The target is YqfC, a sporulation protein from Eubacteriales. Its site consists mainly of β-strands, offering hydrophobic side chains alongside backbone groups available for hydrogen bonding.

Target sequence: MKKKEKLNDTVMGYCECPHIHLVGSSQCVVDGLKGIVEYSRDRIKINLGKYCLVVVGSMLCINEFSPEGAVIEGDILSVEYCSD

Starting minibinder, 66 residues: SVRRIEIEPKRGGRYMAIIEADSLERAARRARRILDARGVRYRVFITKNAVVVFYYSASGPIRLNV

Modelled complex:
């Protein structure tokens, strides 16, 4: 599957480059959340626009949300970029 | 129609609801309508098997299957 790619028009061009921050193995902070494809305690797959992110672990949940993003919390084992 | 709703309270008056339904699109539209009528901030996502809803409510959880 090919990734979508855009530029952010609000700065100097349109760019959909989501920022992903890993805080230890317990938090994954994302901005640009476009959709949730899968949501379970051991696997969360989210659409960030440019690509999808698959977070695998245990006790996973999304604890914070805003128009701009979310915080995934839990015992994170892996984070994988994918295209869908 | 809606088969099951699981609501998980979060910090600061925030809630996450997971809605299992025969039609996820209809359940999502209904959830948006209810939350719009309550005037709260929310986001609704249609996932593979459920509608996931995040919303804020200072007055406790909101029924999303009415």

Nothing here has been assayed: all structures and effects on binding are computed. Each variant alters the template, the best binder so far, and its changes are kept only where stated. Changed residues are the binder's; the residues they contact are the target's.

## Variant 1

Phe45→Glu replaces a ring on the binder's third strand that rests against the target's Leu33, Gly35 and Ile36. It yields a binder predicted to grip far less firmly than the template. No reliable pose emerges, possibly because nothing compensates for the lost ring.

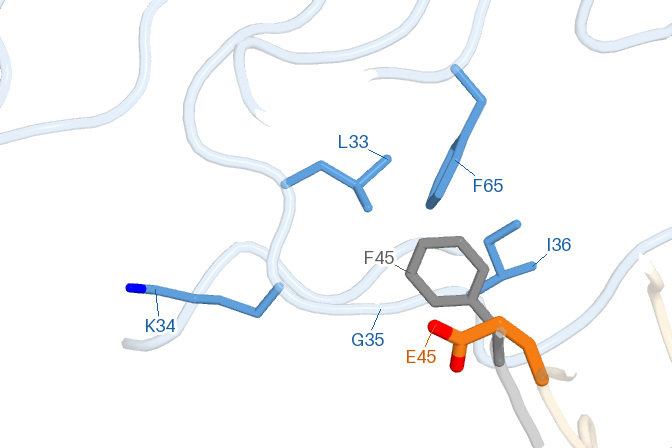
Phe45→Glu near Leu33, Gly35 and Ile36, with the old side chain gray, the new one orange and target residues blue. The close-ups each come from a single predicted structure, whose polar contacts are dashed; a bond that most other predictions lack is treated as absent in the text.

## Variant 2

Lys10→Leu alters a first-strand residue that hydrogen-bonds to Asn63. With leucine in place, the binder is expected to underperform the template. Its placement is uncertain, perhaps because leucine's side chain cannot supply that bond.

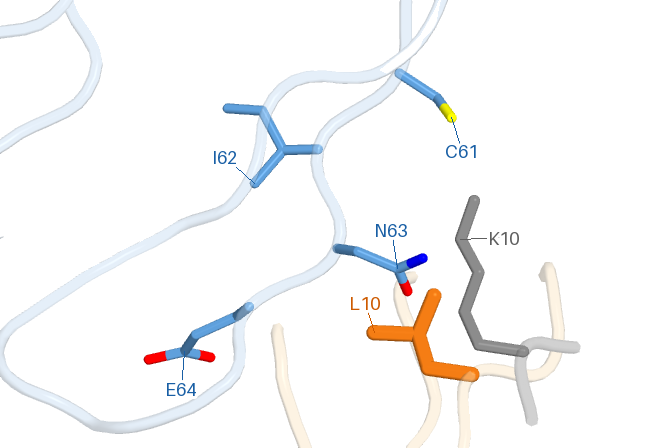
Lys10→Leu beside target Ile62, Asn63 and Glu64.

## Variant 3

Phe45→Pro removes the ring covering Leu33, Gly35 and Ile36. Following this change, predicted binding is greatly reduced, with no dependable pose. Proline lacks a backbone NH and may also distort the strand.

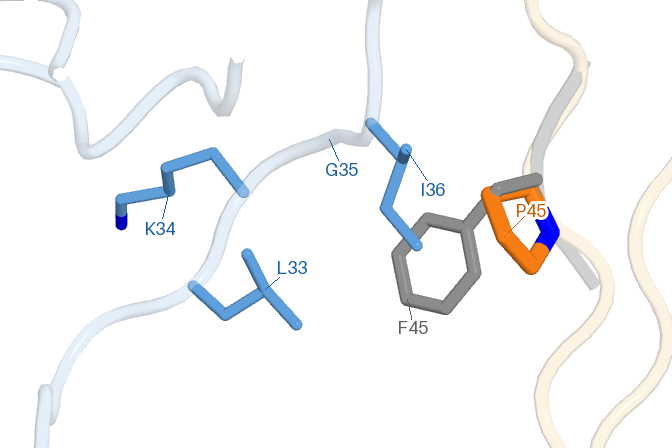
Phe45→Pro, superimposed on the template's pose, near target Leu33 through Ile36.

## Variant 4

Lys10→Arg/Phe45→Tyr/Val52→Phe/Phe54→Met extends to the fourth strand, where Val52 touches Ile36 and Tyr39, and Phe54 touches Ile36 and Ile62. The computed verdict is much weaker binding. The arrangement is unresolved; larger residues might crowd Ile36, but no change can be singled out.

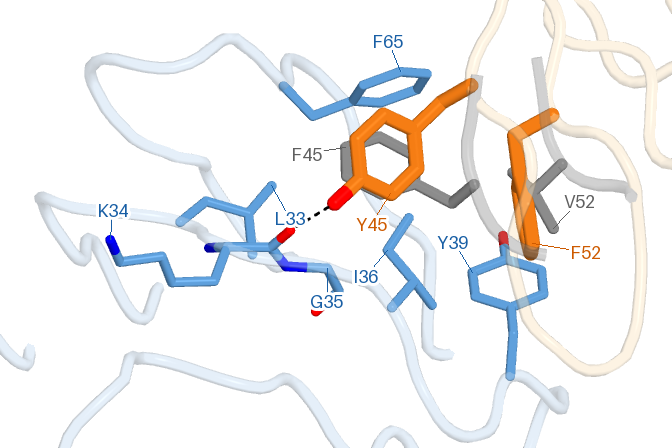
Phe45→Tyr and Val52→Phe near target Ile36 and Tyr39.

## Variant 5

In Tyr15→Leu/Ile46→Val/Lys48→Ala/Phe54→Tyr, the original Tyr15 has no persistent contact, Ile46 grazes Ile36, Lys48 pairs its backbone with Val37, and Phe54 meets Ile36 and Ile62. The resulting binder is predicted to hold far less firmly. Without a trustworthy pose, effects on fold and interface cannot be separated.

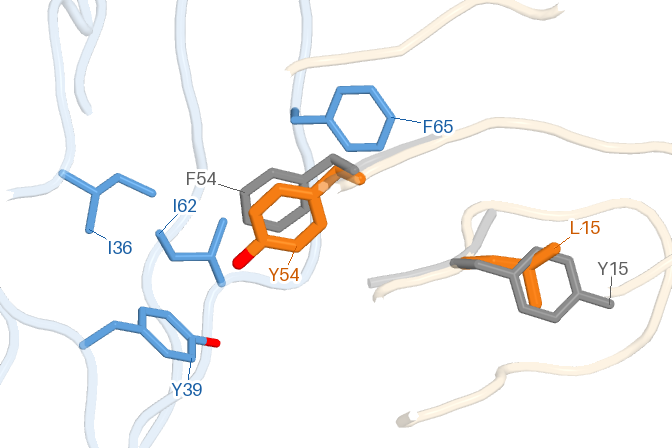
Phe54→Tyr and Tyr15→Leu, superimposed on the template's pose, with target Ile36 and Ile62.

## Variant 6

Lys10→Arg/Arg14→Lys/Arg43→Ile/Phe54→Ile alters the partners of Asn63, Phe65, the Leu33 backbone, and Ile36 and Ile62, respectively. With these changes, the modelled binder appears to fall short of the template. Its position is unclear; losing Arg43's hydrogen bond or Phe54's ring could contribute.

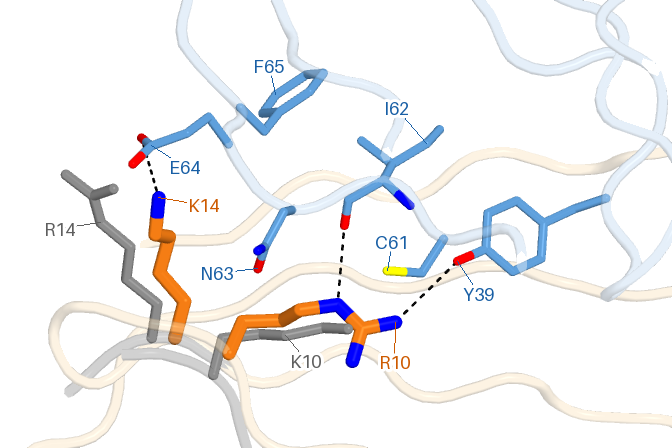
Lys10→Arg and Arg14→Lys near target Asn63 and Phe65.

## Variant 7

Phe54→Asn exchanges the ring lying against Ile36 and Ile62 for a small amide. Predicted binding is reduced, and no clear pose is found. Asparagine probably covers these hydrophobic side chains poorly.

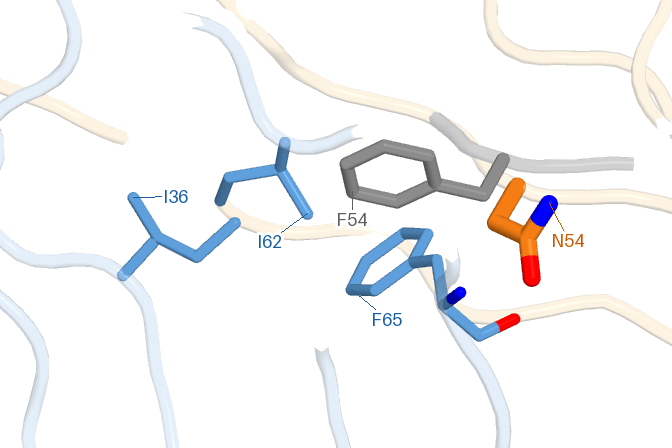
Phe54→Asn beside target Ile36, Ile62 and Phe65.

## Variant 8

Phe45→Met substitutes a flexible, nonpolar chain for the ring on Leu33, Gly35 and Ile36. The computed verdict is weaker binding. The geometry is uncertain, but hydrophobicity alone seems insufficient to replace the ring.

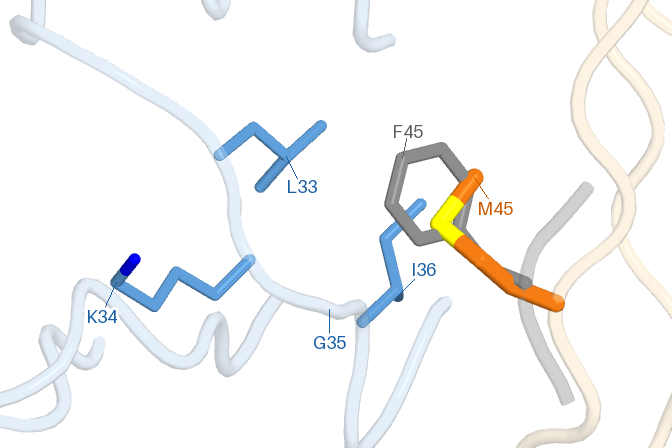
Phe45→Met near target Leu33 through Ile36.

## Variant 9

Lys10→His/Tyr15→Leu/Arg43→Gln/Phe45→Met changes the hydrogen-bond partners of Asn63 and Leu33, the ring over Gly35, and the noncontacting Tyr15. This yields a much looser predicted grip, with no settled pose. Met45 alone costs less, suggesting that the other changes add to the loss.

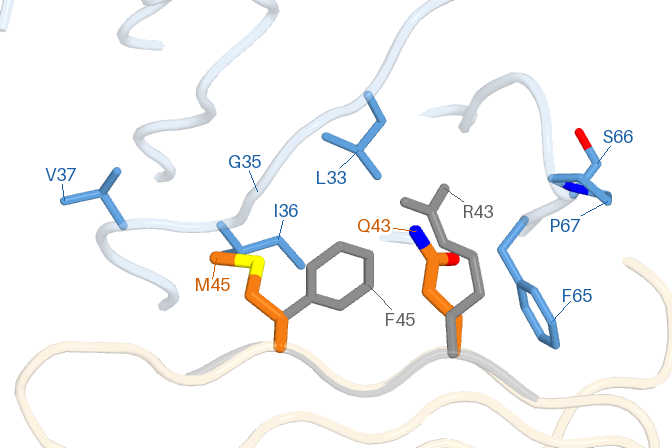
Arg43→Gln and Phe45→Met, superimposed on the template's pose, near target Leu33, Ile36 and Phe65.

## Variant 10

Met16→Ala shortens a second-strand side chain that leans on Tyr39. With alanine in place, the binder is predicted to roughly match the template, which keeps Met16. Ala16 makes no lasting contact, so methionine's packing seems dispensable here, perhaps because the binder's Ile18 and Val52 also reach Tyr39.

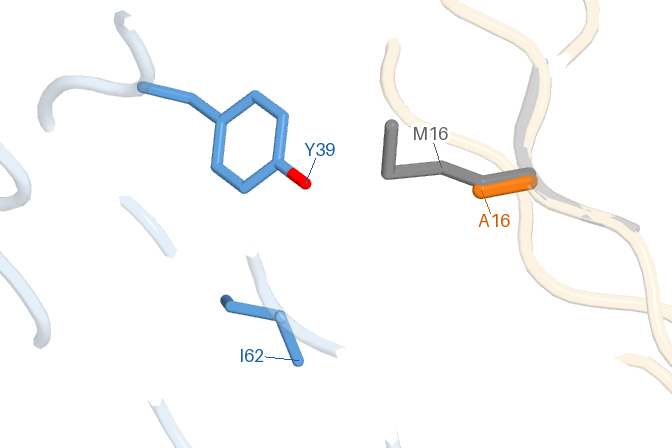
Met16→Ala near target Tyr39 and Ile62.

## Variant 11

Phe45→Leu trades the ring against Leu33, Gly35 and Ile36 for a branched aliphatic group. Following the change, computed binding falls sharply. No pose is well supported; leucine may fit poorly where a flat ring can lie over glycine.

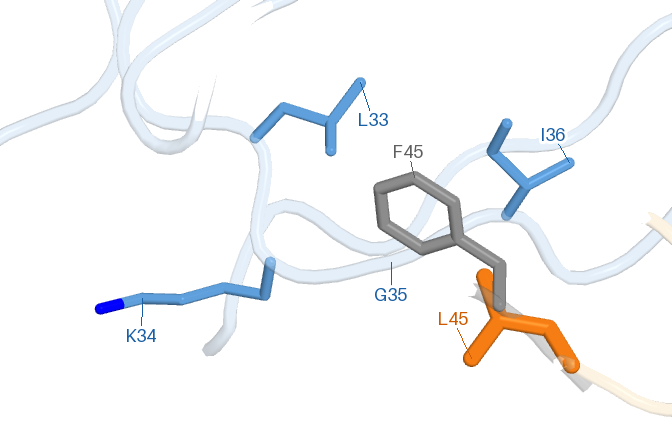
Phe45→Leu near target Leu33 through Ile36.

## Variant 12

Tyr15→Asp changes a second-strand residue with no consistent target contact. The predicted verdict is far weaker binding, without a defined pose. Contacts do not explain this, though aspartate is a poor strand former and might unsettle the fold.

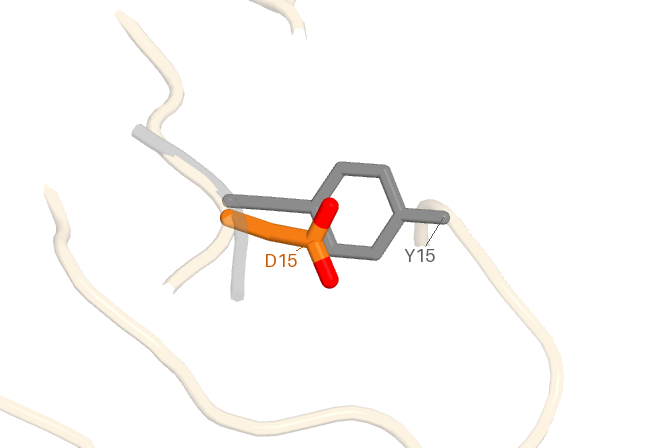
Tyr15→Asp, superimposed on the template's pose, with no target residue close enough to draw.

## Variant 13

Phe45→Thr replaces the ring on Leu33, Gly35 and Ile36 with a small, strand-favoring residue. The binder is predicted to grip less firmly, and its placement is doubtful. Ring loss is again a plausible cause, but contacts do not explain why threonine and methionine cost less than leucine.

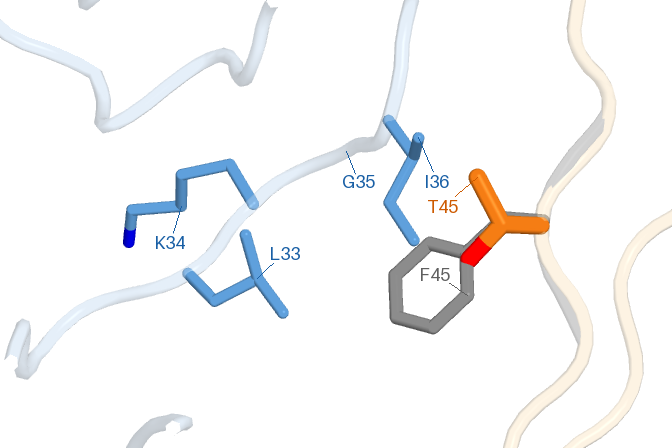
Phe45→Thr, superimposed on the template's pose, near target Leu33 through Ile36.

## Variant 14

Val52→Leu lengthens a side chain touching Ile36 and Tyr39. With leucine in place, the binder is predicted to outbind the template and becomes the new one. Leu52 keeps both partners, while the binder's Ile18 loses contact with Tyr39. The added carbon probably fills the space between Ile36 and Tyr39 more completely.

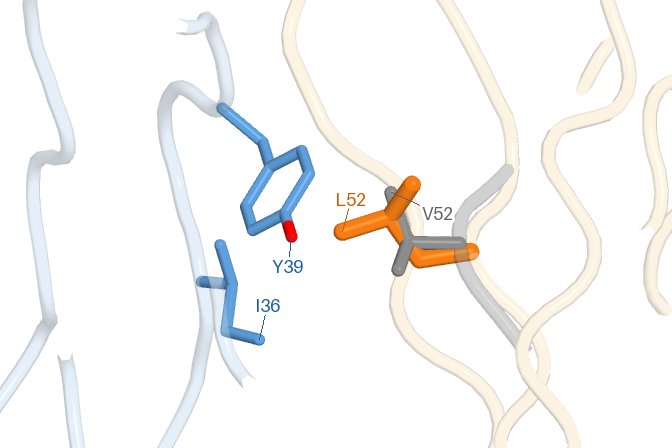
Val52→Leu beside target Ile36 and Tyr39.

## Variant 15

Lys10→Leu/Phe45→Glu/Lys48→Arg/Ala50→Val is made on the Leu52 template. There, Lys10 hydrogen-bonds to Asn63 and the Ile62 backbone, and Phe45 covers Leu33, Gly35 and Ile36. In the loop, Lys48 pairs with the Val37 backbone and forms a salt bridge to Glu38, while Ala50 has no regular partner. Following these changes, predicted binding is greatly enhanced, and this variant becomes the template.

The pose shifts. Leu10 rests on Asn63, and Val50 reaches Tyr39. Glu45 hydrogen-bonds to the Ile36 backbone and lies against Ile36 and Phe65. Arg48 retains the backbone pairing and salt bridge, though near the target's like-charged Lys45. Elsewhere, the binder's Glu6 and Glu8 gain salt bridges to Arg41, and its Arg14 leaves Phe65 to bond with the Asn63 backbone. Its Arg43 loses a hydrogen bond to Pro67, and its Thr47 loses contact with Val37.

Leu10 and Glu45 are each unfavorable alone in the starting design, so their effects appear to depend on context. The shifted pose may accommodate glutamate by giving it a backbone partner, but no single change can claim the gain.

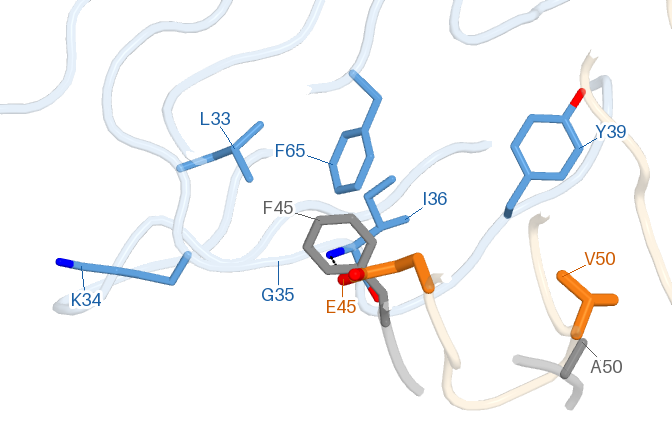
Phe45→Glu and Ala50→Val near target Ile36, Tyr39 and Phe65.

## Variant 16

Ile18→Val/Arg48→Phe/Leu52→Tyr/Phe54→Tyr alters Ile18, now back against Tyr39, Arg48 on Val37 and Glu38, Leu52 on Ile36 and Tyr39, and Phe54 on Ile62 and Phe65. The computed verdict is much weaker binding, with no credible pose. Phenylalanine cannot form the Glu38 salt bridge, and the tyrosines may crowd the interface; either could contribute.

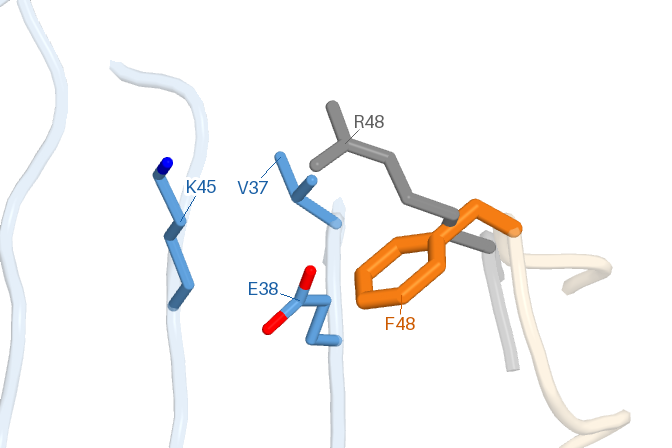
Arg48→Phe, superimposed on the template's pose, near target Val37, Glu38 and Lys45.

## Variant 17

Phe54→Tyr adds a hydroxyl to the ring touching Ile62 and Phe65. It yields a binder predicted to grip far less firmly. Tyr54 keeps both contacts and adds a hydrogen bond to the Ile62 backbone, so contacts alone do not explain the loss. Stripping water from the hydroxyl may cost more than the bond returns.

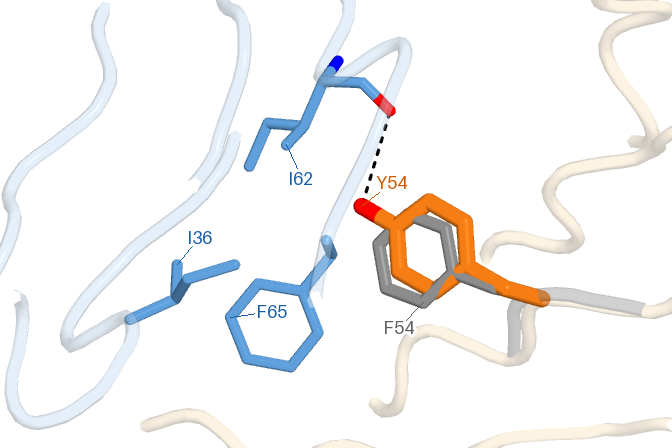
Phe54→Tyr beside target Ile36, Ile62 and Phe65.

## What the target favors

The best design is variant 15, carrying Lys10→Leu/Phe45→Glu/Lys48→Arg/Ala50→Val/Val52→Leu. It is predicted to bind far better than the starting design, through a confidently modelled interface.

Final sequence: SVRRIEIEPLRGGRYMAIIEADSLERAARRARRILDARGVRYRVEITRNVVLVFYYSASGPIRLNV

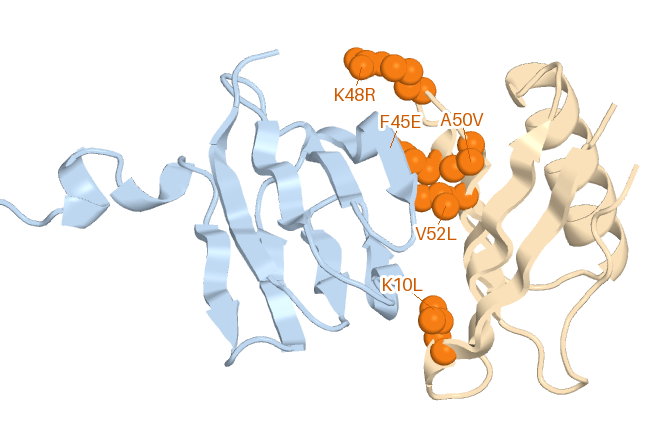
The final complex, with the target pale blue, the binder pale orange and side chains that differ from the start as orange spheres.

The predictions favor a hydrophobic center over the target's Ile36, Tyr39, Ile62 and Phe65. In the binder, this means leucine at position 52 and phenylalanine at 54, both supported by single changes, with Val50 accompanying them in the best design. Polar contacts surround this center: binder Arg48 with target Val37 and Glu38, binder Glu6 and Glu8 with target Arg41, and binder Arg14 with the target's Asn63 backbone. Their separate contributions are untested.

Binder positions 10 and 45 favor lysine and phenylalanine in the starting pose, and accept leucine and glutamate within the combination that shifts it. Position 16 tolerates alanine in the starting design. The predictions argue against replacing Phe45 in isolation, putting aspartate at the noncontacting position 15, or introducing asparagine or tyrosine at 54, even when a new hydrogen bond forms.